# Fitting a minibinder to an aromatic patch with charged edges

A binder at this site has to cover exposed tyrosine and phenylalanine rings while accommodating the charged side chains and polar loop backbone around them. The target is the MSMEG_0570 family nitrogen starvation response protein from Synechococcales.

Target sequence: MPEVLLELHWPDGEASRFYSPSTIVYEFLKPGQTLTIAELEQRGLAALSEASERVRARYGFACTRTDEEASKLQQRLARYGRTDTVEVREFSHTHHPSSG

Starting binder: PSVSSIIERFIRENRRRFPDLARILEGLLKKIPNDDELLIEGLEFMKRSRPQHADKVRELLRIVGREMN

Backbone model:
């Protein structure tokens, strides 16, 4: 089951990572999307809940790393106004070093 | 031995000290009762997706690797 890592770009210019144990996260958060803080709370928490359920459906146990992600998300969301915006991006990485 | 039998033994040996892990492993066996490869896949995913249990699941994976070879 493929795991996903996204990058969230916050209103103060900082970035953070957002983990999901399932690609179902793309149904809720798409790279290139801009969301208000309020929308990110709703969609982000829903994404983590659904991703954990996908793990349980396949393997018989829930993902609990999604609880850590939900807690981190909620703590960070509290820093901003509900109409401030966050940009969703693909996780930045050096998968295949450009020269090689 | 089958992977399910190894997991069942591990549950019995660890239930007293790790009752939550025992319950989670029972859930895995209930969903995947008799497919060694899928059980191993599930254990690997459990190690990554349940950090609180990672050390014991790693121990279980080592036992599985030893006994299945």
């Amino acid at each position: 089951m493929p795991e996903v890592l996204l990058e969230l770009h916050w209103p103060d210019g900082e970035a953070s990572r957002f983990y999901s144990p399932s690609t179902i996260v793309y149904e809720f958060l798409k790279p290139g999307q801009t969301l208000t803080i309020a929308e990110l709370e709703q969609r982000g928490l829903a994404a983590l809940s659904e991703a954990s359920e996908r793990v349980r459906a396949r393997y018989g146990f829930a993902c609990t790393r999604t609880d850590e992600e939900a807690s981190k998300l909620q703590q960070r969301l509290a820093r901003y106004g509900r109409t401030d915006t966050v940009e969703v991006r693909e996780f930045s990485h050096t998968h295949h070093p450009s020269s090689g | 031995p089958s992977v399910s039998s190894i997991i069942e033994r591990f549950i019995r040996e660890n239930r007293r000290r790790f009752p939550d892990l025992a319950r989670i492993l029972e859930g895995l066996l209930k969903k995947i009762p008799n497919d060694d490869e899928l059980l191993i896949e599930g254990l690997e995913f459990m190690k990554r997706s349940r950090p609180q249990h990672a050390d014991k699941v790693r121990e279980l994976l080592r036992i599985v690797g030893r006994e299945m070879n």

At the start, the binder's second helix lays Ile24 against target Phe61, and Leu28 against target Tyr59 and Phe61. Its third helix and the following loop reach from those rings to the target's Ala62 to Arg65 stretch. Every structure and effect on binding here comes from a computer model, with nothing measured. Each step mutates the current lead, the best design so far.

## Lys30Arg + Gln52Glu

Binder Lys30, in the second helix, has no steady target contact, while loop residue Gln52 rests against target Thr64 and hydrogen bonds to it. What happens when both change?

The pair is predicted to weaken binding and is dropped. Arg30 finds no steady partner either, and Glu52 only grazes Thr64. The lost hydrogen bond may matter, but neither mutation is tested alone.

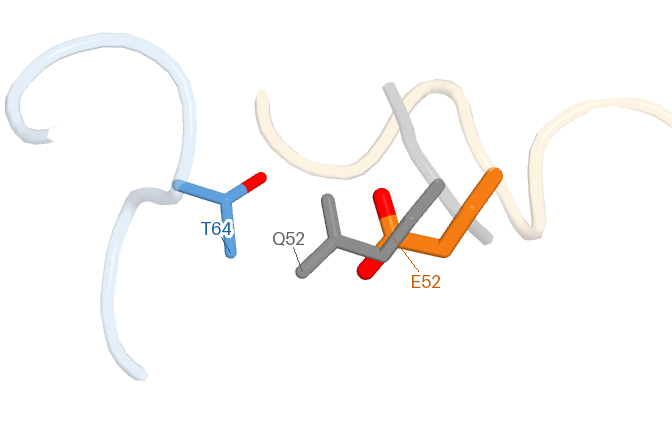
Gln52Glu beside target Thr64, with the old side chain gray, the new one orange and the target blue. Each close-up shows one of several predicted models, with close polar atoms joined by dashes; only those that persist from model to model count as bonds in the text.

## Glu41Trp + Ser49Glu

In the binder's third helix, Glu41 forms a salt bridge with target Arg58 and a hydrogen bond with target Tyr59, and Ser49 lies against target Cys63. How do larger residues fare here?

They are predicted to weaken binding greatly, and the model cannot place the binder with confidence. Lost polar contacts and crowding are both plausible causes.

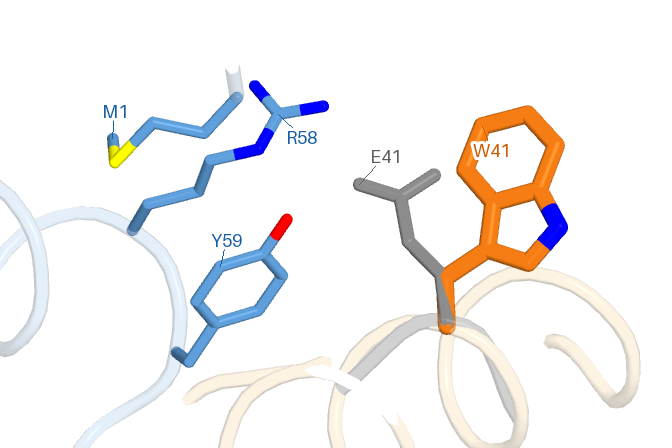
Glu41Trp laid onto the earlier design's pose, near target Met1, Arg58 and Tyr59.

## Gly42Ile + Met46Phe

Along the same helix, Gly42 skims target Tyr59 and Phe61, and binder Met46 leans on Phe61. What does more hydrophobic bulk do?

The prediction is much weaker binding, with no reliable bound arrangement. Glycine has no side chain and may let the helix approach the rings closely, though Phe46 could also be responsible.

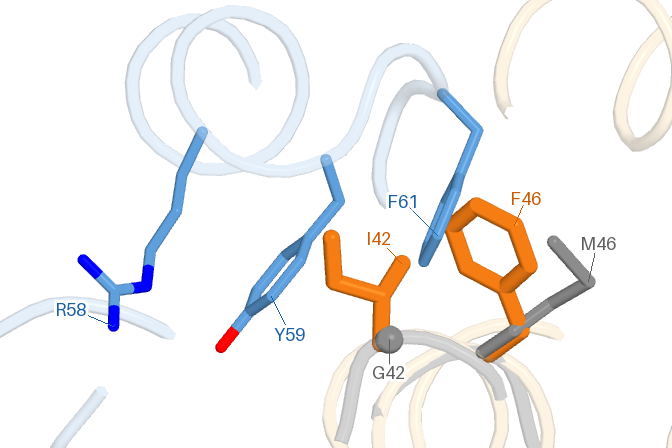
Gly42Ile + Met46Phe overlaid on the earlier pose, with target Arg58, Tyr59 and Phe61.

## Lys31Glu

Binder Lys31, in the second helix, lies along target Arg58, Tyr59 and Gly60 and hydrogen bonds to the backbone of target Ala57. What follows from reversing its charge?

This mutation alone is predicted to weaken binding sharply, leaving the binder's placement uncertain. Glutamate is shorter than lysine and cannot donate a hydrogen bond to a backbone carbonyl, which probably explains the loss.

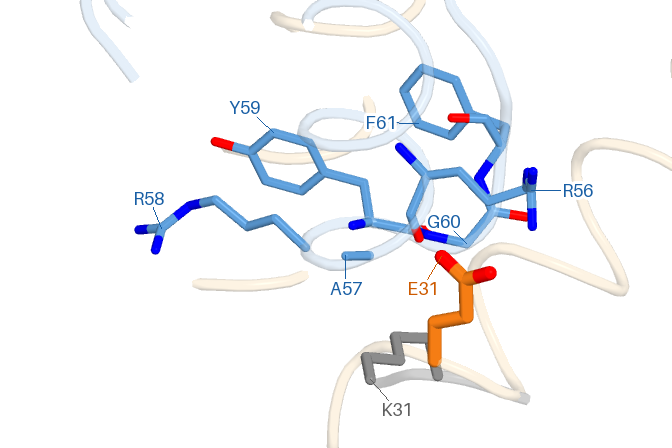
Lys31Glu on the earlier pose, beside the target stretch from Arg56 to Phe61.

## Phe45Met

From the binder's third helix, Phe45 touches target Met1, Glu3, Pro21, Val55, Tyr59 and Phe61. How does a flexible chain compare with the ring?

Methionine is predicted to strengthen binding, and this variant becomes the current lead. Met45 meets the same neighbors except Glu3. The contacts alone do not explain the gain, but a slimmer, bendable side chain may fit this mostly nonpolar surface more easily.

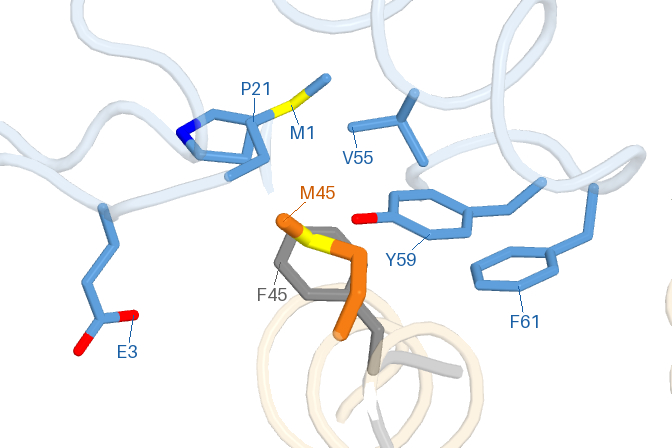
Phe45Met among target Met1, Glu3, Pro21, Val55, Tyr59 and Phe61.

## Ser49Asp

Binder Ser49 touches target Cys63, and its backbone hydrogen bonds to target Thr64 and Arg65. What does an acid do at this end of the third helix?

It is predicted to weaken binding, so serine stays. Asp49 makes hydrogen bonds to Thr64 and Arg65, but the backbone-to-backbone pairing disappears, and binder Met45, Arg50 and Pro51 each lose some packing. The carboxylate seems to disturb the local fit.

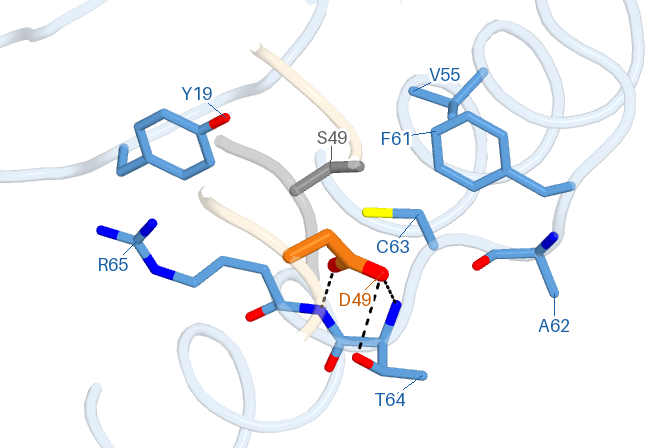
Ser49Asp with target Tyr19, Val55 and Phe61 through Arg65.

## Glu41Leu + Gly42Ala

In the current lead, Glu41 bonds to the backbone of target Met1 as well as to target Arg58 and Tyr59, while binder Gly42 just brushes the rings. What if both become aliphatic?

Binding is predicted to weaken greatly, and no dependable complex emerges. Leucine cannot make glutamate's polar bonds, and even alanine's methyl group might crowd the rings.

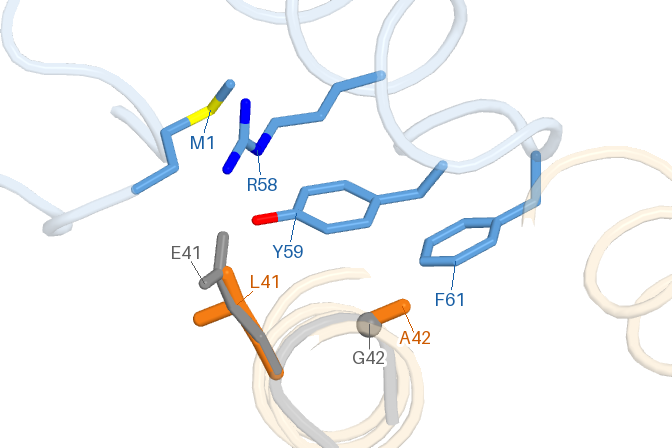
Glu41Leu + Gly42Ala on the earlier pose, with target Met1, Arg58, Tyr59 and Phe61.

## Ser49Val + Arg50His

Binder Ser49 packs only against target Cys63. Next to it, loop residue Arg50 touches target Phe61 and hydrogen bonds to the backbone of target Ala62. How do valine and histidine compare?

Together they are predicted to strengthen binding greatly, and both are carried forward. Val49 keeps the backbone pairing and extends its packing to target Pro21 and Phe61. His50 retains arginine's contacts, touches Cys63 and hydrogen bonds to target Thr64. Better burial of nonpolar surface is a likely reason, although this step cannot divide the credit.

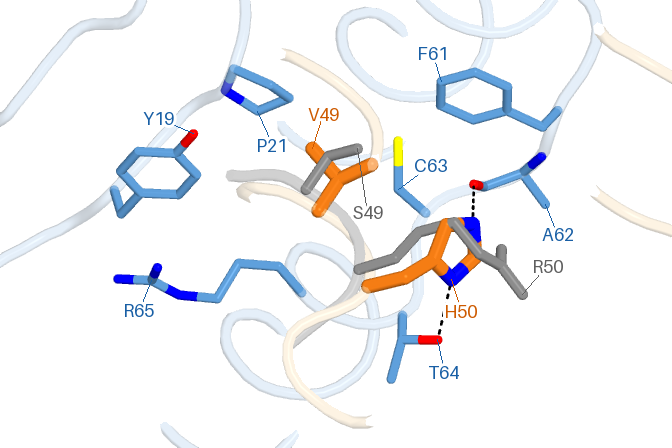
Ser49Val + Arg50His with target Tyr19, Pro21 and Phe61 through Arg65.

## Arg48Ser + Gln52Glu

Arg48, in the binder's third helix, forms a salt bridge with target Glu3, and binder Gln52 hydrogen bonds to target Thr64. What comes of removing a positive charge and adding a negative one?

The combination is predicted to strengthen binding and joins the current lead. Ser48 hydrogen bonds to Glu3 and, through its backbone, to target Arg65. This time Glu52 keeps the bond to Thr64. Gln52Glu also belonged to an unfavorable pair, so its effect may depend on its neighbors, or Ser48 may supply the gain.

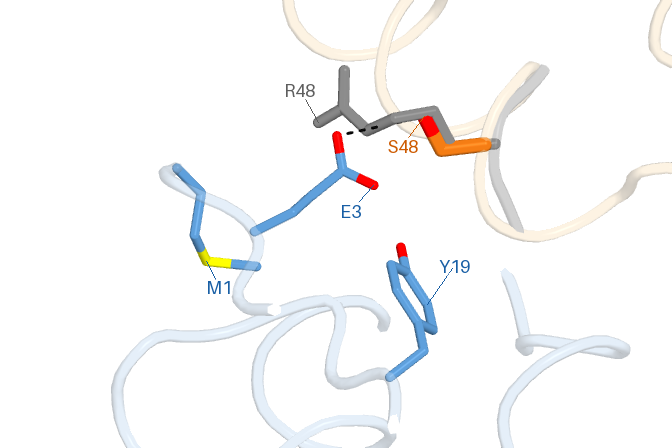
Arg48Ser near target Met1, Glu3 and Tyr19.

## Ile32Val + Val49Asn

Binder Ile32, in the loop after the second helix, touches target Tyr59, and binder Val49 covers target Pro21, Phe61 and Cys63. What if the first shrinks and the second turns polar?

Predicted binding weakens greatly. Val32 still meets Tyr59, while Asn49 gains a hydrogen bond to target Tyr19 but leaves Phe61. The new bond may be a poor trade for nonpolar packing, though Val32 could contribute too.

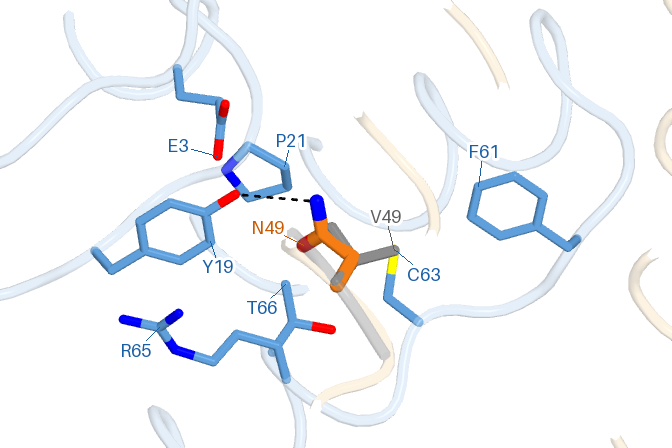
Val49Asn amid target residues including Tyr19, Pro21, Phe61, Cys63 and Arg65.

## Ile32Leu

Binder Ile32 has target Tyr59 as its only partner. Does moving the side chain's branch point matter?

Leucine is predicted to weaken binding and is not kept. It still touches Tyr59, while contacts shift farther away, including loss of the bond from binder Ser48 to target Arg65. These changes offer no clear explanation.

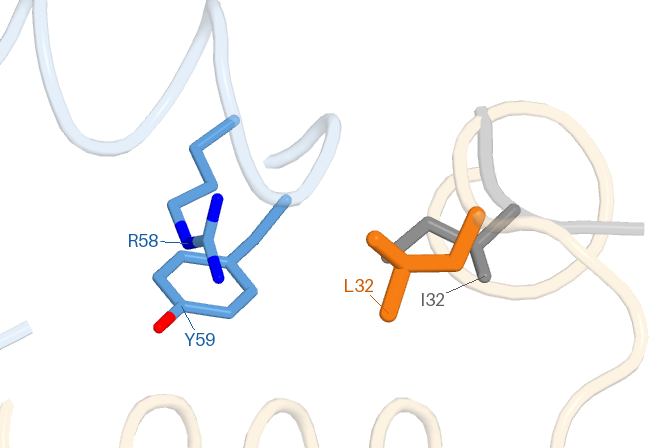
Ile32Leu beside target Arg58 and Tyr59.

## Leu28Trp + Met45Trp

Binder Leu28 and Met45 contact target Tyr59 and Phe61 from separate helices. How do tryptophans fare against those rings?

They are predicted to weaken binding severely, and the model settles on no trustworthy placement. The bulky indoles probably need more room than this region offers, though either one could be the cause.

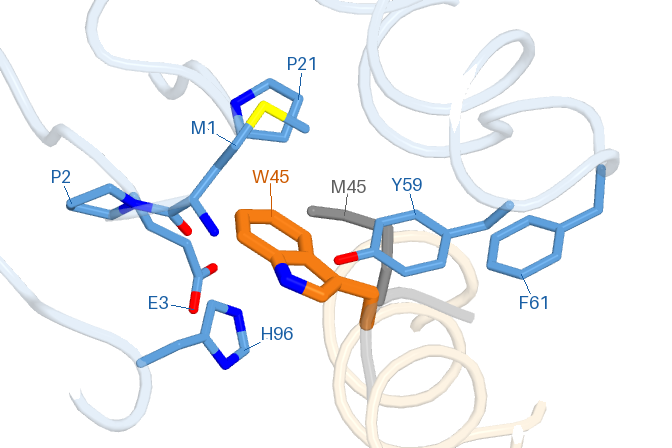
Met45Trp with target residues including Met1, Glu3, Pro21, Tyr59 and Phe61.

## Ser48Met + Pro51Glu

Binder Ser48 hydrogen bonds to target Glu3, and the binder's loop residue Pro51 scarcely reaches target Arg65 and Glu68. What do longer side chains bring to this charged edge?

The pair is predicted to weaken binding by a wide margin. Met48 loses the bond to Glu3. Glu51 forms a salt bridge with Arg65, but both it and binder Glu52 now lie near target Glu68. Repulsion and the missing hydrogen bond may outweigh the new bridge.

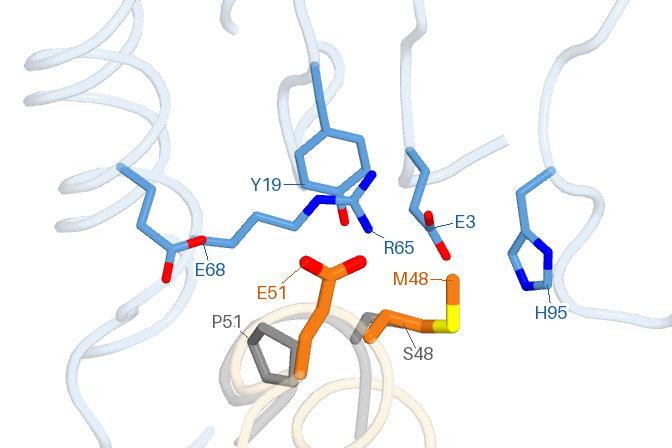
Ser48Met + Pro51Glu with target Glu3, Tyr19, Arg65, Glu68 and His95.

## Met45Lys + Val49Gln

Binder Met45 and Val49 both rest on target Pro21 and Phe61. What happens when one becomes charged and the other polar?

Binding is predicted to weaken greatly, with no convincing bound structure. Burying an amine or an amide against nonpolar surface is probably costly, but the two effects cannot be separated.

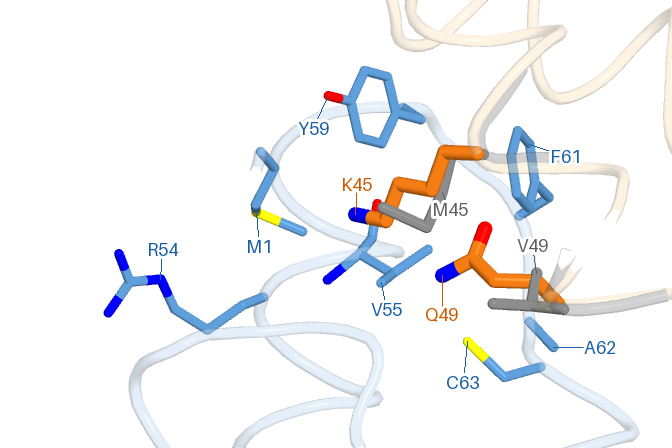
Met45Lys + Val49Gln on the earlier pose, with target residues including Met1, Val55, Tyr59, Phe61 and Cys63.

## Val49Ser

Binder Val49 sits against target Pro21, Phe61 and Cys63. What happens when the original serine returns, with binder His50 still in place?

The reversal is predicted to weaken binding greatly. Ser49 preserves the backbone pairing but no longer reaches Pro21 or Phe61. Because this step isolates position 49, it suggests that valine's nonpolar packing supplies much of the gain from Ser49Val + Arg50His.

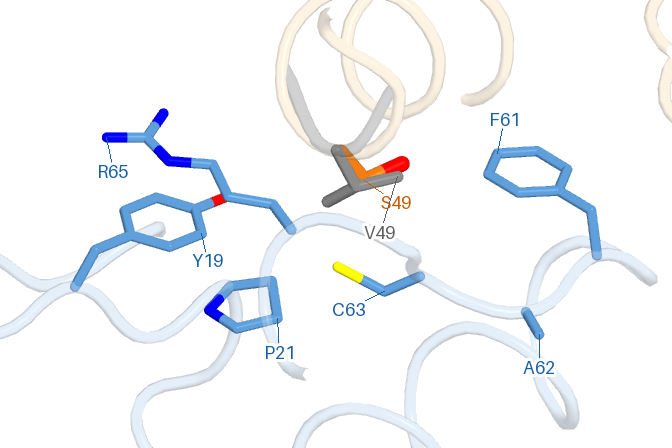
Val49Ser with target Tyr19, Pro21, Phe61, Ala62, Cys63 and Arg65.

## His50Ile + Pro51Trp

Binder His50 touches target Phe61 and hydrogen bonds to target Ala62 and Thr64, while binder Pro51 makes only glancing contact. How does a greasier loop fare?

It is predicted to weaken binding. Ile50 stays against Phe61 and Trp51 meets target Arg65, but histidine's hydrogen bonds vanish. That loss may be responsible, as may removing proline's rigidity.

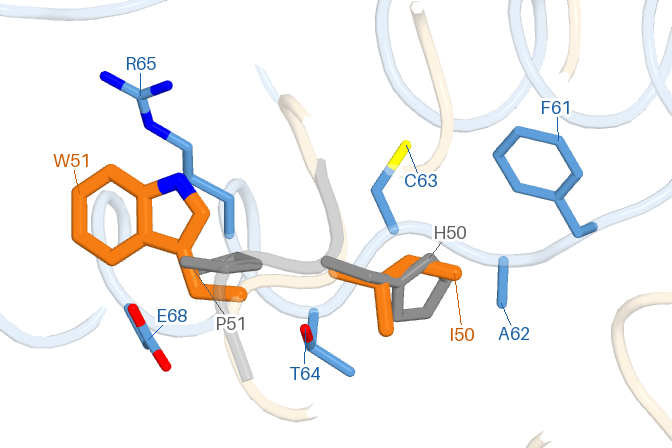
His50Ile + Pro51Trp with target Phe61 through Arg65 and Glu68.

## Glu41Met + Val49Gly

Binder Glu41 bonds to target Met1, Arg58 and Tyr59, and binder Val49 covers target Pro21, Phe61 and Cys63. What do methionine and glycine do in their places?

The model predicts far weaker binding and cannot position the binder reliably. Losing the carboxylate and losing valine's packing could each contribute, and glycine may also loosen the helix.

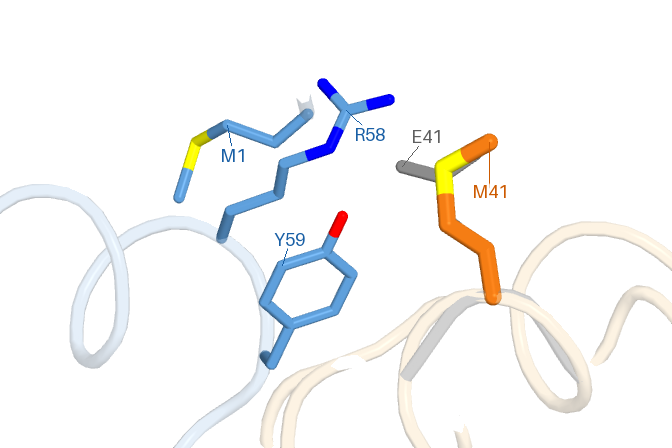
Glu41Met on the earlier pose, near target Met1, Arg58 and Tyr59.

## His50Asn

Binder His50 leans on target Phe61 while bonding to target Ala62 and Thr64. How does an amide compare with its ring?

Predicted binding is essentially unchanged, and histidine stays. Asn50 gives up Phe61 but hydrogen bonds to both Ala62 and Thr64, suggesting that polar bonds matter more here than ring packing.

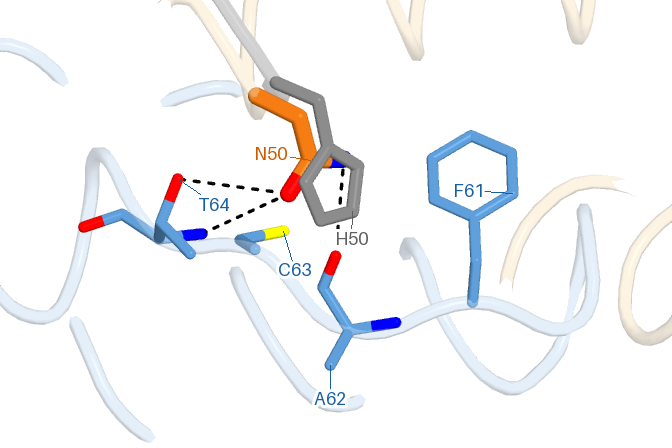
His50Asn beside target Phe61, Ala62, Cys63 and Thr64.

## Glu41His + Gly42Trp

Binder Glu41 pairs with target Arg58, and binder Gly42 lightly contacts target Tyr59 and Phe61. What if both carry rings?

The pair is predicted to weaken binding greatly, leaving the bound arrangement unresolved. Histidine lacks the negative charge for the salt bridge, and tryptophan probably crowds the target's rings.

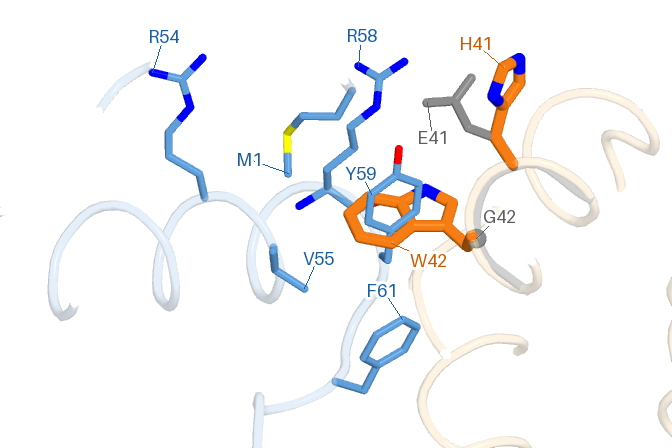
Glu41His + Gly42Trp on the earlier pose, with target Met1, Arg54, Val55, Arg58, Tyr59 and Phe61.

## What this target wants from a binder

The best design carries Phe45Met + Arg48Ser + Ser49Val + Arg50His + Gln52Glu. It is predicted to bind much more strongly than the starting binder, through a confidently modelled interface.

Final binder: PSVSSIIERFIRENRRRFPDLARILEGLLKKIPNDDELLIEGLEMMKSVHPEHADKVRELLRIVGREMN

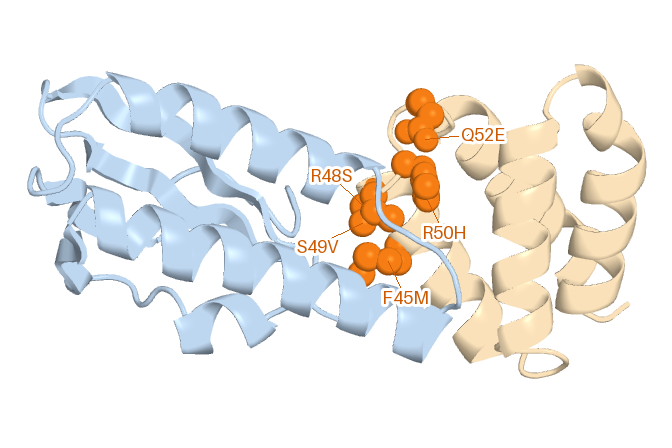
The final complex, with the target pale blue, the binder pale orange and the side chains that differ from the start as orange spheres.

The predictions favor moderately sized nonpolar side chains over target Pro21, Tyr59 and Phe61. Single mutations support binder Met45, Val49 and Ile32, while Ile24, Leu28 and Met46 complete the covering.

Around that patch, they favor matched polar partners: binder Lys31 for the backbone of target Ala57, and histidine or asparagine at binder position 50 for target Ala62 and Thr64. Binder Glu41 facing target Arg58, the tiny Gly42 beside it, and binder Ser48 and Glu52 bonding to target Glu3 and Thr64 also appear favorable, though that evidence comes only from paired mutations.

The predictions disfavor an acid at binder position 31 and polar side chains at 49. With less certainty, they also argue against extra bulk at 28, 42 or 45, a charge at 45, and clustering acids near target Glu68.